# Reading an Acidic Helical Surface: An Antibody Against an Acyl Carrier Protein

The target is an acyl carrier protein from Pseudomonadota, one of the small proteins that carry growing fatty acid chains. The site is a chemical puzzle. Glu42, Glu45 and Glu46 line its helices, with Asp12, Asp15 and Glu50 nearby, while Leu35, Leu38, Val41, Leu43 and Met47 offer greasy patches between the charges. Arg9 adds an isolated positive charge. A binder must satisfy the acids without wasting the hydrophobic surface.

The binder is an antibody Fv, with heavy chain HC and light chain LC, each numbered sequentially from its first residue. All structures and effects described here were computed, not measured, and may be mistaken.

Target sequence: MDSVDFLARIADALDYDGKLVKGQNLEEIDVWDSLGILSIVELLEEMGVEVDINTINNLKTTDDLIAVAGNVIHE

Starting binder, the first baseline: VH: EVQLQQSGAELVKPGASVKLSCKASGYTSTNLIIHWVKQRPGRGLEWIGRIFLDVGHTKYNEKFKSKATLTVDKPSSTAYMQLSSLTSEDSAVYYCARRVLGPSSGLDYWGQGTTLTVSS VL: QAVVTQESALTTSPGETVTLTCRSSTGAVTDGYYVNWVQEKPDHLFTGLIGGTSNRMPGVPARFSGSLIGNKAALTITGAQTEDEAIYFCALSYNPRWVFGGGTKLTVL

Computed backbone of the complex, before any changes:
């Protein structure tokens, strides 16, 4: 999948009503909380990306999420 | 030892609702997810949805979104599934199964199943 | 909707190696899909075997292994035993939905 599709799936997992874009600050997103982070870890593991919660909790931007997804993202 | 204890068999009339339970014990970790699965003879296994036990967040198979409601009671470590507007198509064995996020993540422990019979 | 297909039945003998397969209607299971294998024994006794394609769950005997072979996920039992006679299901995650295969009945004679 490309990064646009990936961020759309991130938004869906967070139940976020807006559009997520590259370079966006995660702390400014209301649904970026403990519940949202669990849903993101679940999503990434179902994509074949092994992560731990503390790694996801410490991310700062949507670019950091794209980097964690690694080889799943094909631009 | 992790155990998932499900509630006993149910016999109900069409149009009623039923609430099935799944009590988790023998675990100490967070990030526990309870999945619900329907089994009918000759129809295989169908995934209904999942709920995080600690925070109550849900996801559903679209097929079951109007049929099933998943909830939790965190103090008792019990997950619930309410099935509404019951028909004979809802007669099945229902399982809860656990998943813990992590490298070996999968449906490792299963409850014993609850048989639901919808009969007039 | 995705369909997951397994062999309906396989027969093996004690000590033999047998491989069960799991195919997706949506394409190849070749890019590390999160594949789960579960065992059903009589009286609806379900036990998880493999998560994440190849990771054995705790307590699962070493004779069980998961892999990808060609376009399919595979469960291999190396040195099958009579107690391995069971029904084996695979499940694939299609985010957020999980889809189960129809199950393979393994007979050990």
């Amino acid at each position: 999948m490309d990064s646009v599709d990936f961020l759309a799936r991130i938004a869906d997992a967070l139940d976020y009503d807006g559009k997520l874009v590259k370079g966006q600050n995660l702390e400014e997103i209301d649904v970026w909380d403990s519940l949202g982070i669990l849903s993101i870890v679940e999503l990434l593991e179902e994509m074949g990306v092994e992560v731990d919660i503390n790694t996801i909790n410490n991310l700062k931007t949507t670019d950091d999420l794209i980097a964690v997804a690694g080889n799943v993202i094909h631009e | 030892e992790v155990q998932l204890q499900q509630s006993g068999a149910e016999l109900v009339k069409p149009g009623a609702s039923v609430k099935l339970s799944c009590k988790a014990s023998g675990y100490t970790s967070t990030n526990l997810i309870i999945h619900w699965v329907k089994q009918r003879p000759g129809r295989g296994l169908e995934w209904i949805g999942r709920i995080f036990l600690d925070v109550g967040h849900t996801k559903y198979n679209e097929k079951f979104k109007s049929k099933a409601t998943l909830t939790v009671d965190k103090p008792s470590s019990t997950a619930y599934m309410q099935l509404s507007s019951l028909t004979s198509e809802d007669s099945a064995v229902y399982y809860c199964a656990r998943r813990v996020l992590g490298p070996s993540s999968g449906l490792d422990y299963w409850g014993q199943g609850t048989t639901l019979t919808v009969s007039s | 909707q995705a369909v997951v297909t397994q062999e309906s039945a396989l027969t093996t003998s004690p000590g033999e190696t047998v491989t069960l397969t799991c195919r997706s209607s949506t394409g190849a299971v070749t890019d590390g899909y999160y594949v789960n294998w579960v065992q059903e024994k009589p009286d609806h006794l379900f036990t998880g075997l493999i998560g994440g394609t190849s990771n054995r769950m705790p307590g699962v005997p070493a004779r069980f292994s998961g892999s990808l072979i060609g376009n399919k996920a595979a469960l291999t039992i190396t040195g099958a035993q009579t107690e391995d006679e069971a029904i084996y299901f695979c499940a694939l995650s299609y985010n957020p939905r999980w889809v189960f295969g129809g199950g393979t009945k393994l007979t050990v004679l």

In the starting model, HC Arg50 and HC Arg99 formed salt bridges with target glutamates, HC Phe52 and HC Leu101 covered hydrophobic surface, and HC Lys59 paired with target Asp15. The light chain contributed LC Tyr34, LC Ser93 and LC Asn95.

## 1. Alanine at LC 93

Trial 1 placed alanine in place of LC Ser93, in CDR-L3. The predicted effect was neutral, and the baseline stood. Serine had hydrogen-bonded to target Glu46; alanine lost that bond but packed against the same residue. The new packing may have offset the lost polar contact.

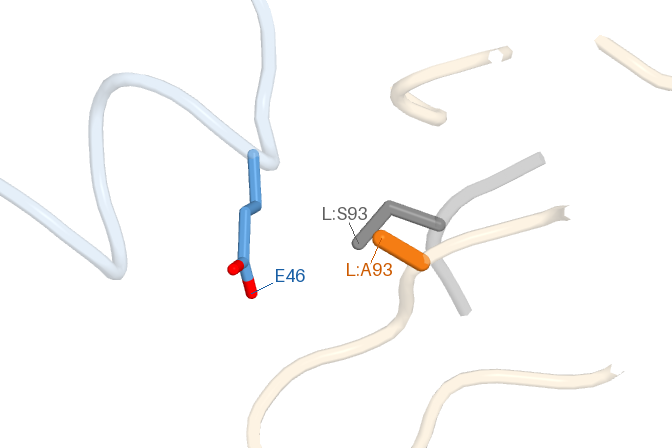
Alanine (orange) in place of LC Ser93 (gray), with target Glu46 in blue. Dashes in these pictures mark polar contacts in a single prediction; the discussion ignores those that don't recur across predictions.

## 2. Tyrosine at HC 52 and valine at HC 101

Trial 2 combined tyrosine in place of HC Phe52, in CDR-H2, with valine in place of HC Leu101, in CDR-H3. Predicted affinity fell sharply, so the baseline was kept. Phe52 had packed on target Leu38 and Glu42, and Leu101 on Val41, Glu42 and Glu45. The modelled complex had no dependable placement, so no new contacts can be read. Valine's smaller side chain may have covered less surface, but the pair cannot be separated.

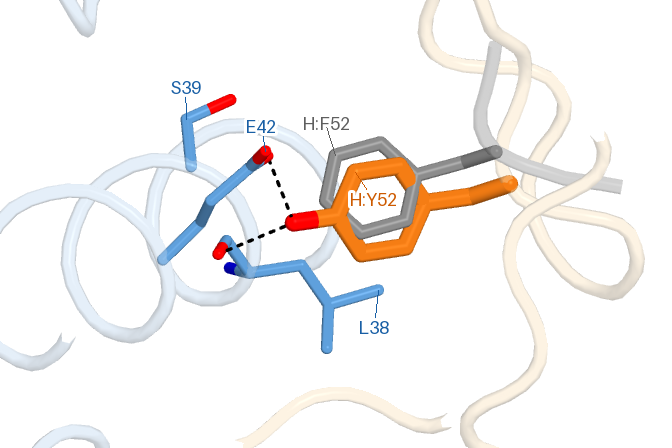
Tyrosine in place of HC Phe52, near target Leu38, Ser39 and Glu42.

## 3. Aspartate at HC 101 and alanine at LC 93

Trial 3 joined aspartate in place of HC Leu101 to alanine in place of LC Ser93. The pair was far inferior by the score and was not carried forward. Leu101 had packed among Val41, Glu42 and Glu45 of the target; the variant's own pose was too uncertain to interpret. Since the alanine alone had been neutral, suspicion falls on aspartate, whose negative charge would probably be unwelcome beside two glutamates.

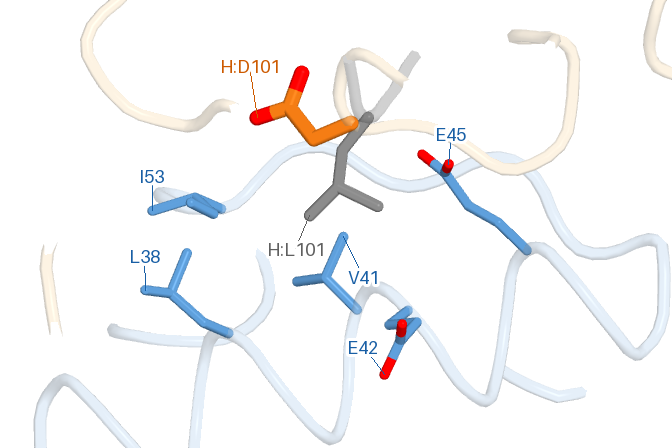
Aspartate in place of HC Leu101, laid onto the earlier pose, with target Leu38, Val41, Glu42, Glu45 and Ile53.

## 4. Threonine at HC 55 and isoleucine at HC 99

Trial 4 brought threonine in place of HC Val55, in CDR-H2, and isoleucine in place of HC Arg99, in CDR-H3. Together they were predicted to destabilize the complex greatly, and the baseline remained. Val55 had only skimmed target Leu35 and Leu38, whereas Arg99 had formed salt bridges with Glu45 and Glu46. The variant gave no trustworthy interface. Loss of the arginine's charge is a plausible cause, though threonine's share is unknown.

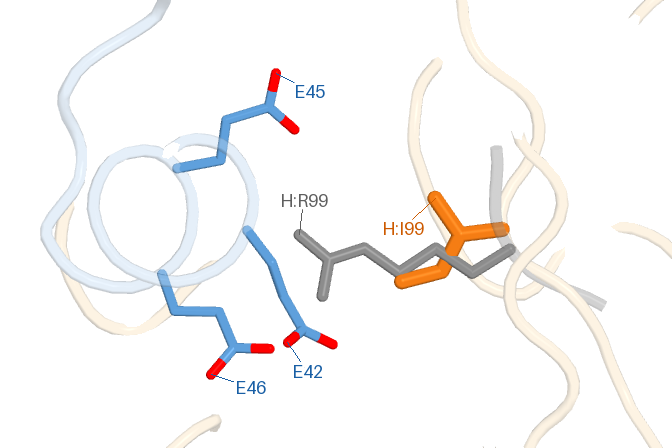
Isoleucine in place of HC Arg99, laid onto the earlier pose, with target Glu42, Glu45 and Glu46.

## 5. Glycine at LC 34

Trial 5 put glycine in place of LC Tyr34, in CDR-L1. Predicted affinity rose by a large margin, and this design became the baseline. Tyrosine had packed on target Glu46; glycine merely sat near Glu46 and Met47. Elsewhere, HC Phe52 gained packing on Leu35, HC Arg99 gained packing on Glu42, and LC Asp31 hydrogen-bonded to His74. HC Arg50 and HC Leu101 each lost a packing contact. Removing the bulky ring may have let the surrounding loops settle differently.

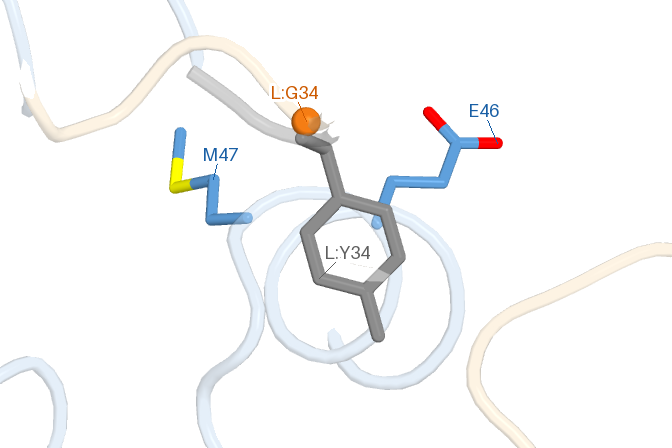
Glycine in place of LC Tyr34, with the old binder laid onto the new pose, near target Glu46 and Met47.

## 6. Arginine at HC 104, with tryptophan, glutamine and tyrosine in the light chain

Trial 6 made four replacements: arginine in place of HC Ser104 (CDR-H3), tryptophan in place of LC Asp31 (CDR-L1), glutamine in place of LC Asn55 (CDR-L2) and tyrosine in place of LC Trp98 (CDR-L3). The combined predicted effect was positive, and all four entered the baseline. Arg104 gained a backbone hydrogen bond to target Glu50. Gln55 hydrogen-bonded to the backbone of Gly48, where asparagine had only been close. Trp31 gave up the bond to His74 for loose proximity to Met47 and Val72, and Tyr98 lost packing on Glu46. HC Arg99 also exchanged its salt bridge with Glu45 for a bond to that residue's backbone. Glutamine's extra length may have helped, but no single replacement can be credited.

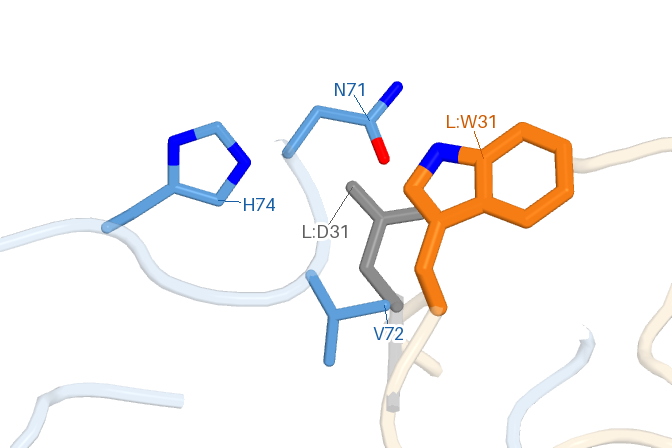
Tryptophan in place of LC Asp31, with target Asn71, Val72 and His74.

## 7. Asparagine at HC 102, leucine at HC 105, lysine at LC 55 and phenylalanine at LC 94

Trial 7 set asparagine in place of HC Gly102 and leucine in place of HC Ser105, both in CDR-H3, alongside lysine in place of LC Gln55 (CDR-L2) and phenylalanine in place of LC Tyr94 (CDR-L3). By the score this set was far inferior, and the baseline was unchanged. Gly102 had made a backbone hydrogen bond to target Glu45, and Gln55 had held the Gly48 backbone; Ser105 and Tyr94 had contributed little. With no reliable model of the variant, the cause stays open among the four.

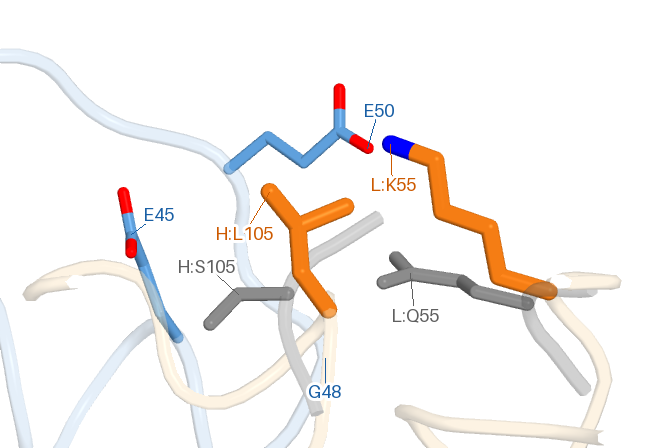
Lysine in place of LC Gln55 and leucine in place of HC Ser105, laid onto the earlier pose, with target Glu45, Gly48 and Glu50.

## 8. Serine at LC 32

Trial 8 introduced serine in place of LC Gly32, in CDR-L1. It was predicted to destabilize the complex strongly, and glycine was retained. The backbone hydrogen bond to target Arg9 survived, and serine even packed on Met1. Yet HC His57 lost its bond to Asp15, HC Leu101 lost packing on Glu45, and HC Arg99 moved its hydrogen bond from the backbone of Glu45 to that of Glu42. The added side chain may have disturbed the fit, although these contacts do not fully explain so large a drop.

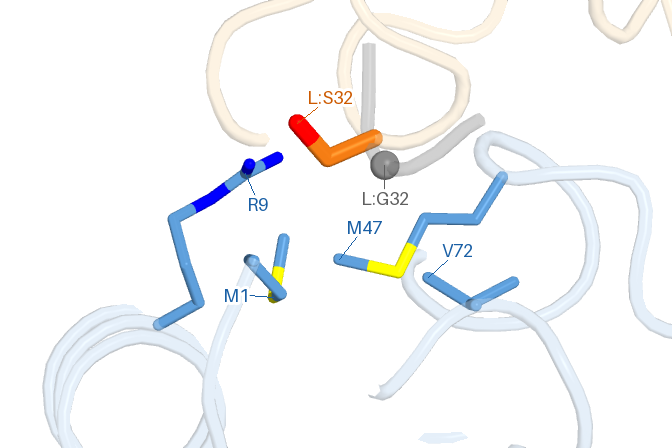
Serine in place of LC Gly32, with target Met1, Arg9, Met47 and Val72.

## 9. Tyrosine at LC 34 and proline at LC 52

Trial 9 returned tyrosine in place of LC Gly34 and added proline in place of LC Gly52, in CDR-L2. No meaningful change in affinity was predicted, and the baseline was kept. Tyr34 packed on target Glu46 and Met47, while Pro52 stayed only near Glu46. The binder shifted: HC His57 exchanged Asp15 for Ser39, and HC Arg99 lost packing on Glu46. Gains and losses may have balanced, so tyrosine at 34 was not clearly harmful in this setting.

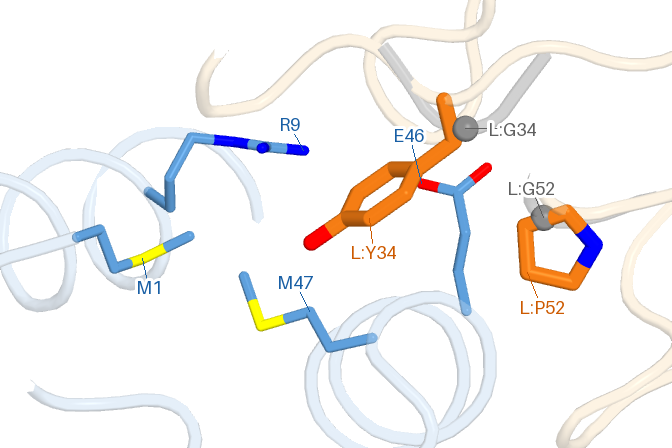
Tyrosine in place of LC Gly34 and proline in place of LC Gly52, with the old binder laid onto the new pose, near target Met1, Arg9, Glu46 and Met47.

## 10. Histidine at HC 99

Trial 10 substituted histidine in place of HC Arg99, in CDR-H3. Predicted affinity dropped steeply, leaving arginine in the baseline. Arginine had hydrogen-bonded to the backbone of target Glu45 and packed on Glu46; with histidine, the computed interface could not be trusted in detail. Histidine is shorter and usually less positively charged than arginine, which probably suits this acidic patch poorly.

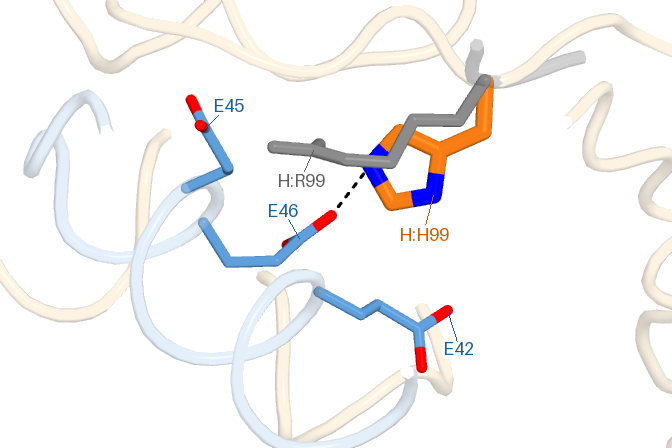
Histidine in place of HC Arg99, with target Glu42, Glu45 and Glu46.

## 11. Leucine at HC 31 and leucine at LC 96

Trial 11 paired leucine in place of HC Asn31, in CDR-H1, with leucine in place of LC Pro96, in CDR-L3. The pair was predicted to stabilize the complex, and both residues joined the baseline. Pro96 had made no lasting contact; Leu96 packed on target Ala13, Glu42 and Leu43 and made a backbone hydrogen bond to Glu46. Leu31 remained only close to Leu38. HC Val55 and HC Lys59 also gained packing, on Leu35 and Ala13, while HC Arg99 and LC Gln55 lost contacts. Leu96's hydrophobic packing is the likelier source of the gain, but the two were not separated.

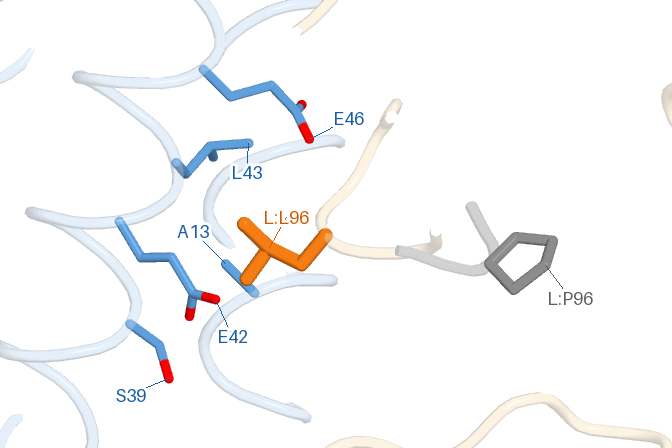
Leucine in place of LC Pro96, with the old binder laid onto the new pose, near target Ala13, Ser39, Glu42, Leu43 and Glu46.

## 12. Glycine at LC 95 and tryptophan at LC 96

Trial 12 used glycine in place of LC Asn95 and tryptophan in place of LC Leu96, adjacent residues in CDR-L3. The predicted effect was strongly negative, and the baseline held. Asn95 had hydrogen-bonded to and packed on target Arg9, with a backbone bond to Glu46; glycine kept none of these. Trp96 packed on Asp12 rather than Ala13, Glu42 and Leu43. HC Arg99 gained a salt bridge with Glu46, evidently without compensating. Losing asparagine's polar side chain and misplacing a larger ring may both have contributed.

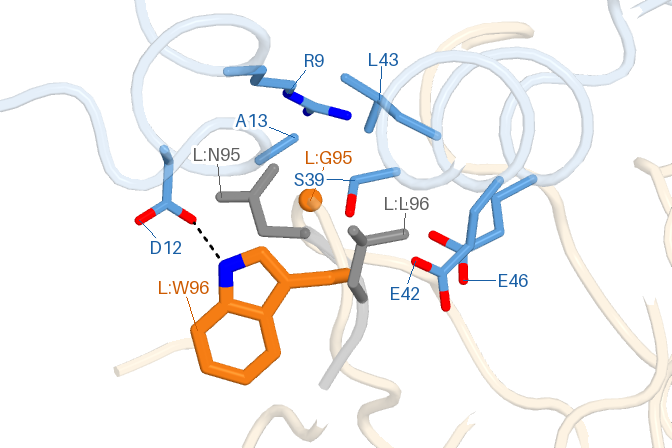
Tryptophan in place of LC Leu96 and glycine in place of LC Asn95, with target Arg9, Asp12, Ala13, Ser39, Glu42, Leu43 and Glu46.

## 13. Valine at HC 103, with aspartate, alanine and proline in the light chain

Trial 13 assembled valine in place of HC Pro103 (CDR-H3), aspartate in place of LC Trp31, alanine in place of LC Ser93 and proline in place of LC Leu96. Predicted affinity fell heavily, and none was adopted. Pro96 lost all of leucine's contacts, and the binder shifted, costing HC Val55, HC His57 and HC Lys59 their contacts with target Leu35, Ser39 and Ala13. Asp31 regained a bond to His74, Ala93 packed on Glu46, and Val103 made only slight contact. Lost hydrophobic packing at 96 is a reasonable suspect, not an isolated cause.

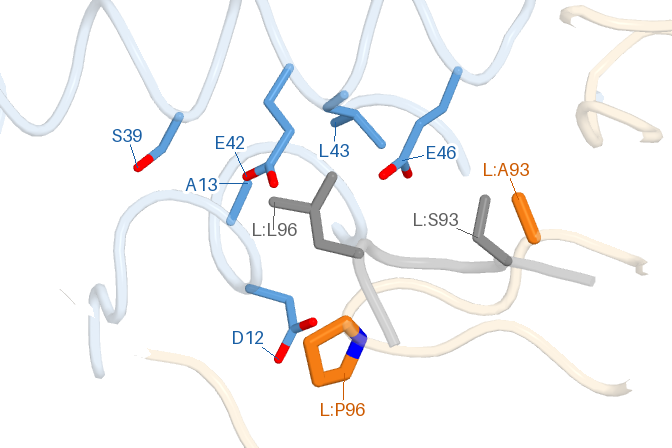
Proline in place of LC Leu96 and alanine in place of LC Ser93, with target Asp12, Ala13, Ser39, Glu42, Leu43 and Glu46.

## 14. Asparagine at HC 33, lysine at HC 50, tryptophan at LC 33 and arginine at LC 94

Trial 14 grouped asparagine in place of HC Ile33 (CDR-H1), lysine in place of HC Arg50 (CDR-H2), tryptophan in place of LC Tyr33 (CDR-L1) and arginine in place of LC Tyr94 (CDR-L3). The group was much inferior by the score, and the baseline stayed. Asn33 exchanged packing on target Glu42 for a hydrogen bond. Lys50 kept the salt bridge with Glu42 but lost the bond to Ser39. Trp33 changed little, while Arg94 lost packing on Arg9 and the backbone bond to Glu46. Like charges at Arg94 and target Arg9 may have clashed, though the blame cannot be divided.

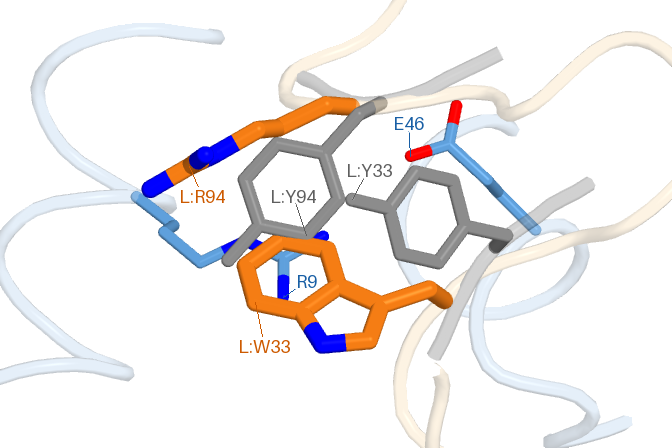
Arginine in place of LC Tyr94 and tryptophan in place of LC Tyr33, with target Arg9 and Glu46.

## 15. Valine at HC 105

Trial 15 placed valine in place of HC Ser105, in CDR-H3. Predicted affinity was essentially level, and serine remained in the baseline. Both side chains sat at the margin of target Glu45, and the only other change was new packing of HC Leu31 on Ile53. Such a peripheral position probably has little influence at this size.

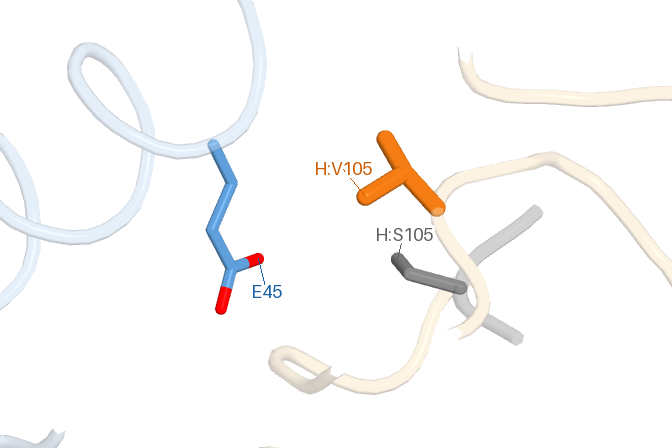
Valine in place of HC Ser105, beside target Glu45.

## 16. Glutamate at HC 52

Trial 16 put glutamate in place of HC Phe52, in CDR-H2. It was predicted to weaken the complex severely, and phenylalanine was kept. Phenylalanine had packed on target Leu38; glutamate only approached it. HC Leu31 took up packing on Leu38, but HC Arg99 lost its salt bridge with Glu45 and HC Leu101 its packing on Val41. A charged side chain is a poor match for leucine, especially near the target's own acids.

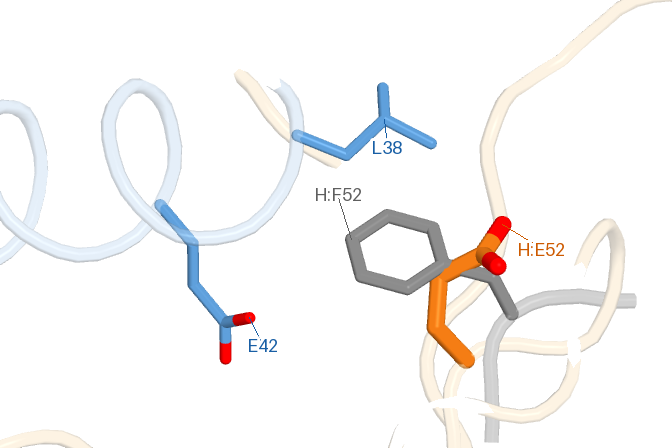
Glutamate in place of HC Phe52, with target Leu38 and Glu42.

## The best design and what this target wants

The best design was the one from trial 11, predicted to be far superior to the starting binder.

Final binder: VH: EVQLQQSGAELVKPGASVKLSCKASGYTSTLLIIHWVKQRPGRGLEWIGRIFLDVGHTKYNEKFKSKATLTVDKPSSTAYMQLSSLTSEDSAVYYCARRVLGPRSGLDYWGQGTTLTVSS VL: QAVVTQESALTTSPGETVTLTCRSSTGAVTWGYGVNWVQEKPDHLFTGLIGGTSQRMPGVPARFSGSLIGNKAALTITGAQTEDEAIYFCALSYNLRYVFGGGTKLTVL

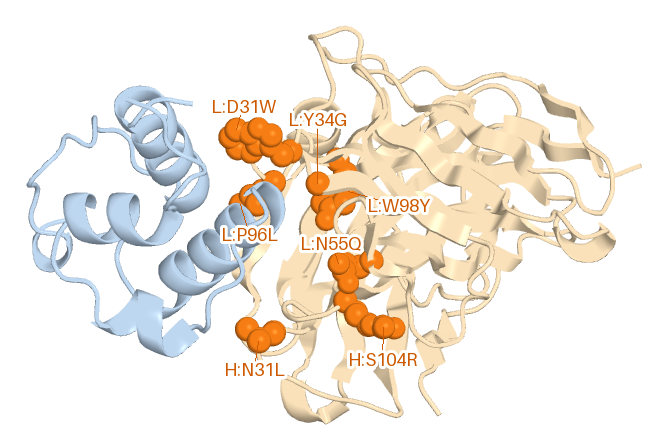
The whole final complex, with the target pale blue, the binder pale orange and the side chains that differ from the start shown as orange spheres.

The predictions favored positive charge facing the acidic helices. HC Arg99 had the clearest support, since histidine alone was costly and isoleucine failed in a pair. HC Arg50 met Glu42 and Ser39, but lysine there was seen only within a group. HC Lys59 and LC Arg97, which paired with Asp15 and Asp12 in the final model, were never varied.

Between the charges, the predictions favored hydrophobic side chains: phenylalanine at HC 52, leucine at HC 101 and, with less certainty, leucine at LC 96. Acidic replacements at the two heavy-chain positions scored badly, the one at 101 alongside an alanine that had been neutral alone. Tryptophan and proline at LC 96 appeared only in losing combinations.

In the light chain, glycine at LC 32 was favored over serine, and LC Asn95 appeared useful against Arg9, though its loss was never isolated. Glycine at LC 34 helped greatly at first, yet tyrosine later returned, with Pro52, at no clear cost. LC 93 tolerated alanine and HC 105 tolerated valine. For this target, the predictions therefore favor keeping the basic and hydrophobic anchors, avoiding new acids among them, and making changes at the tolerant edges.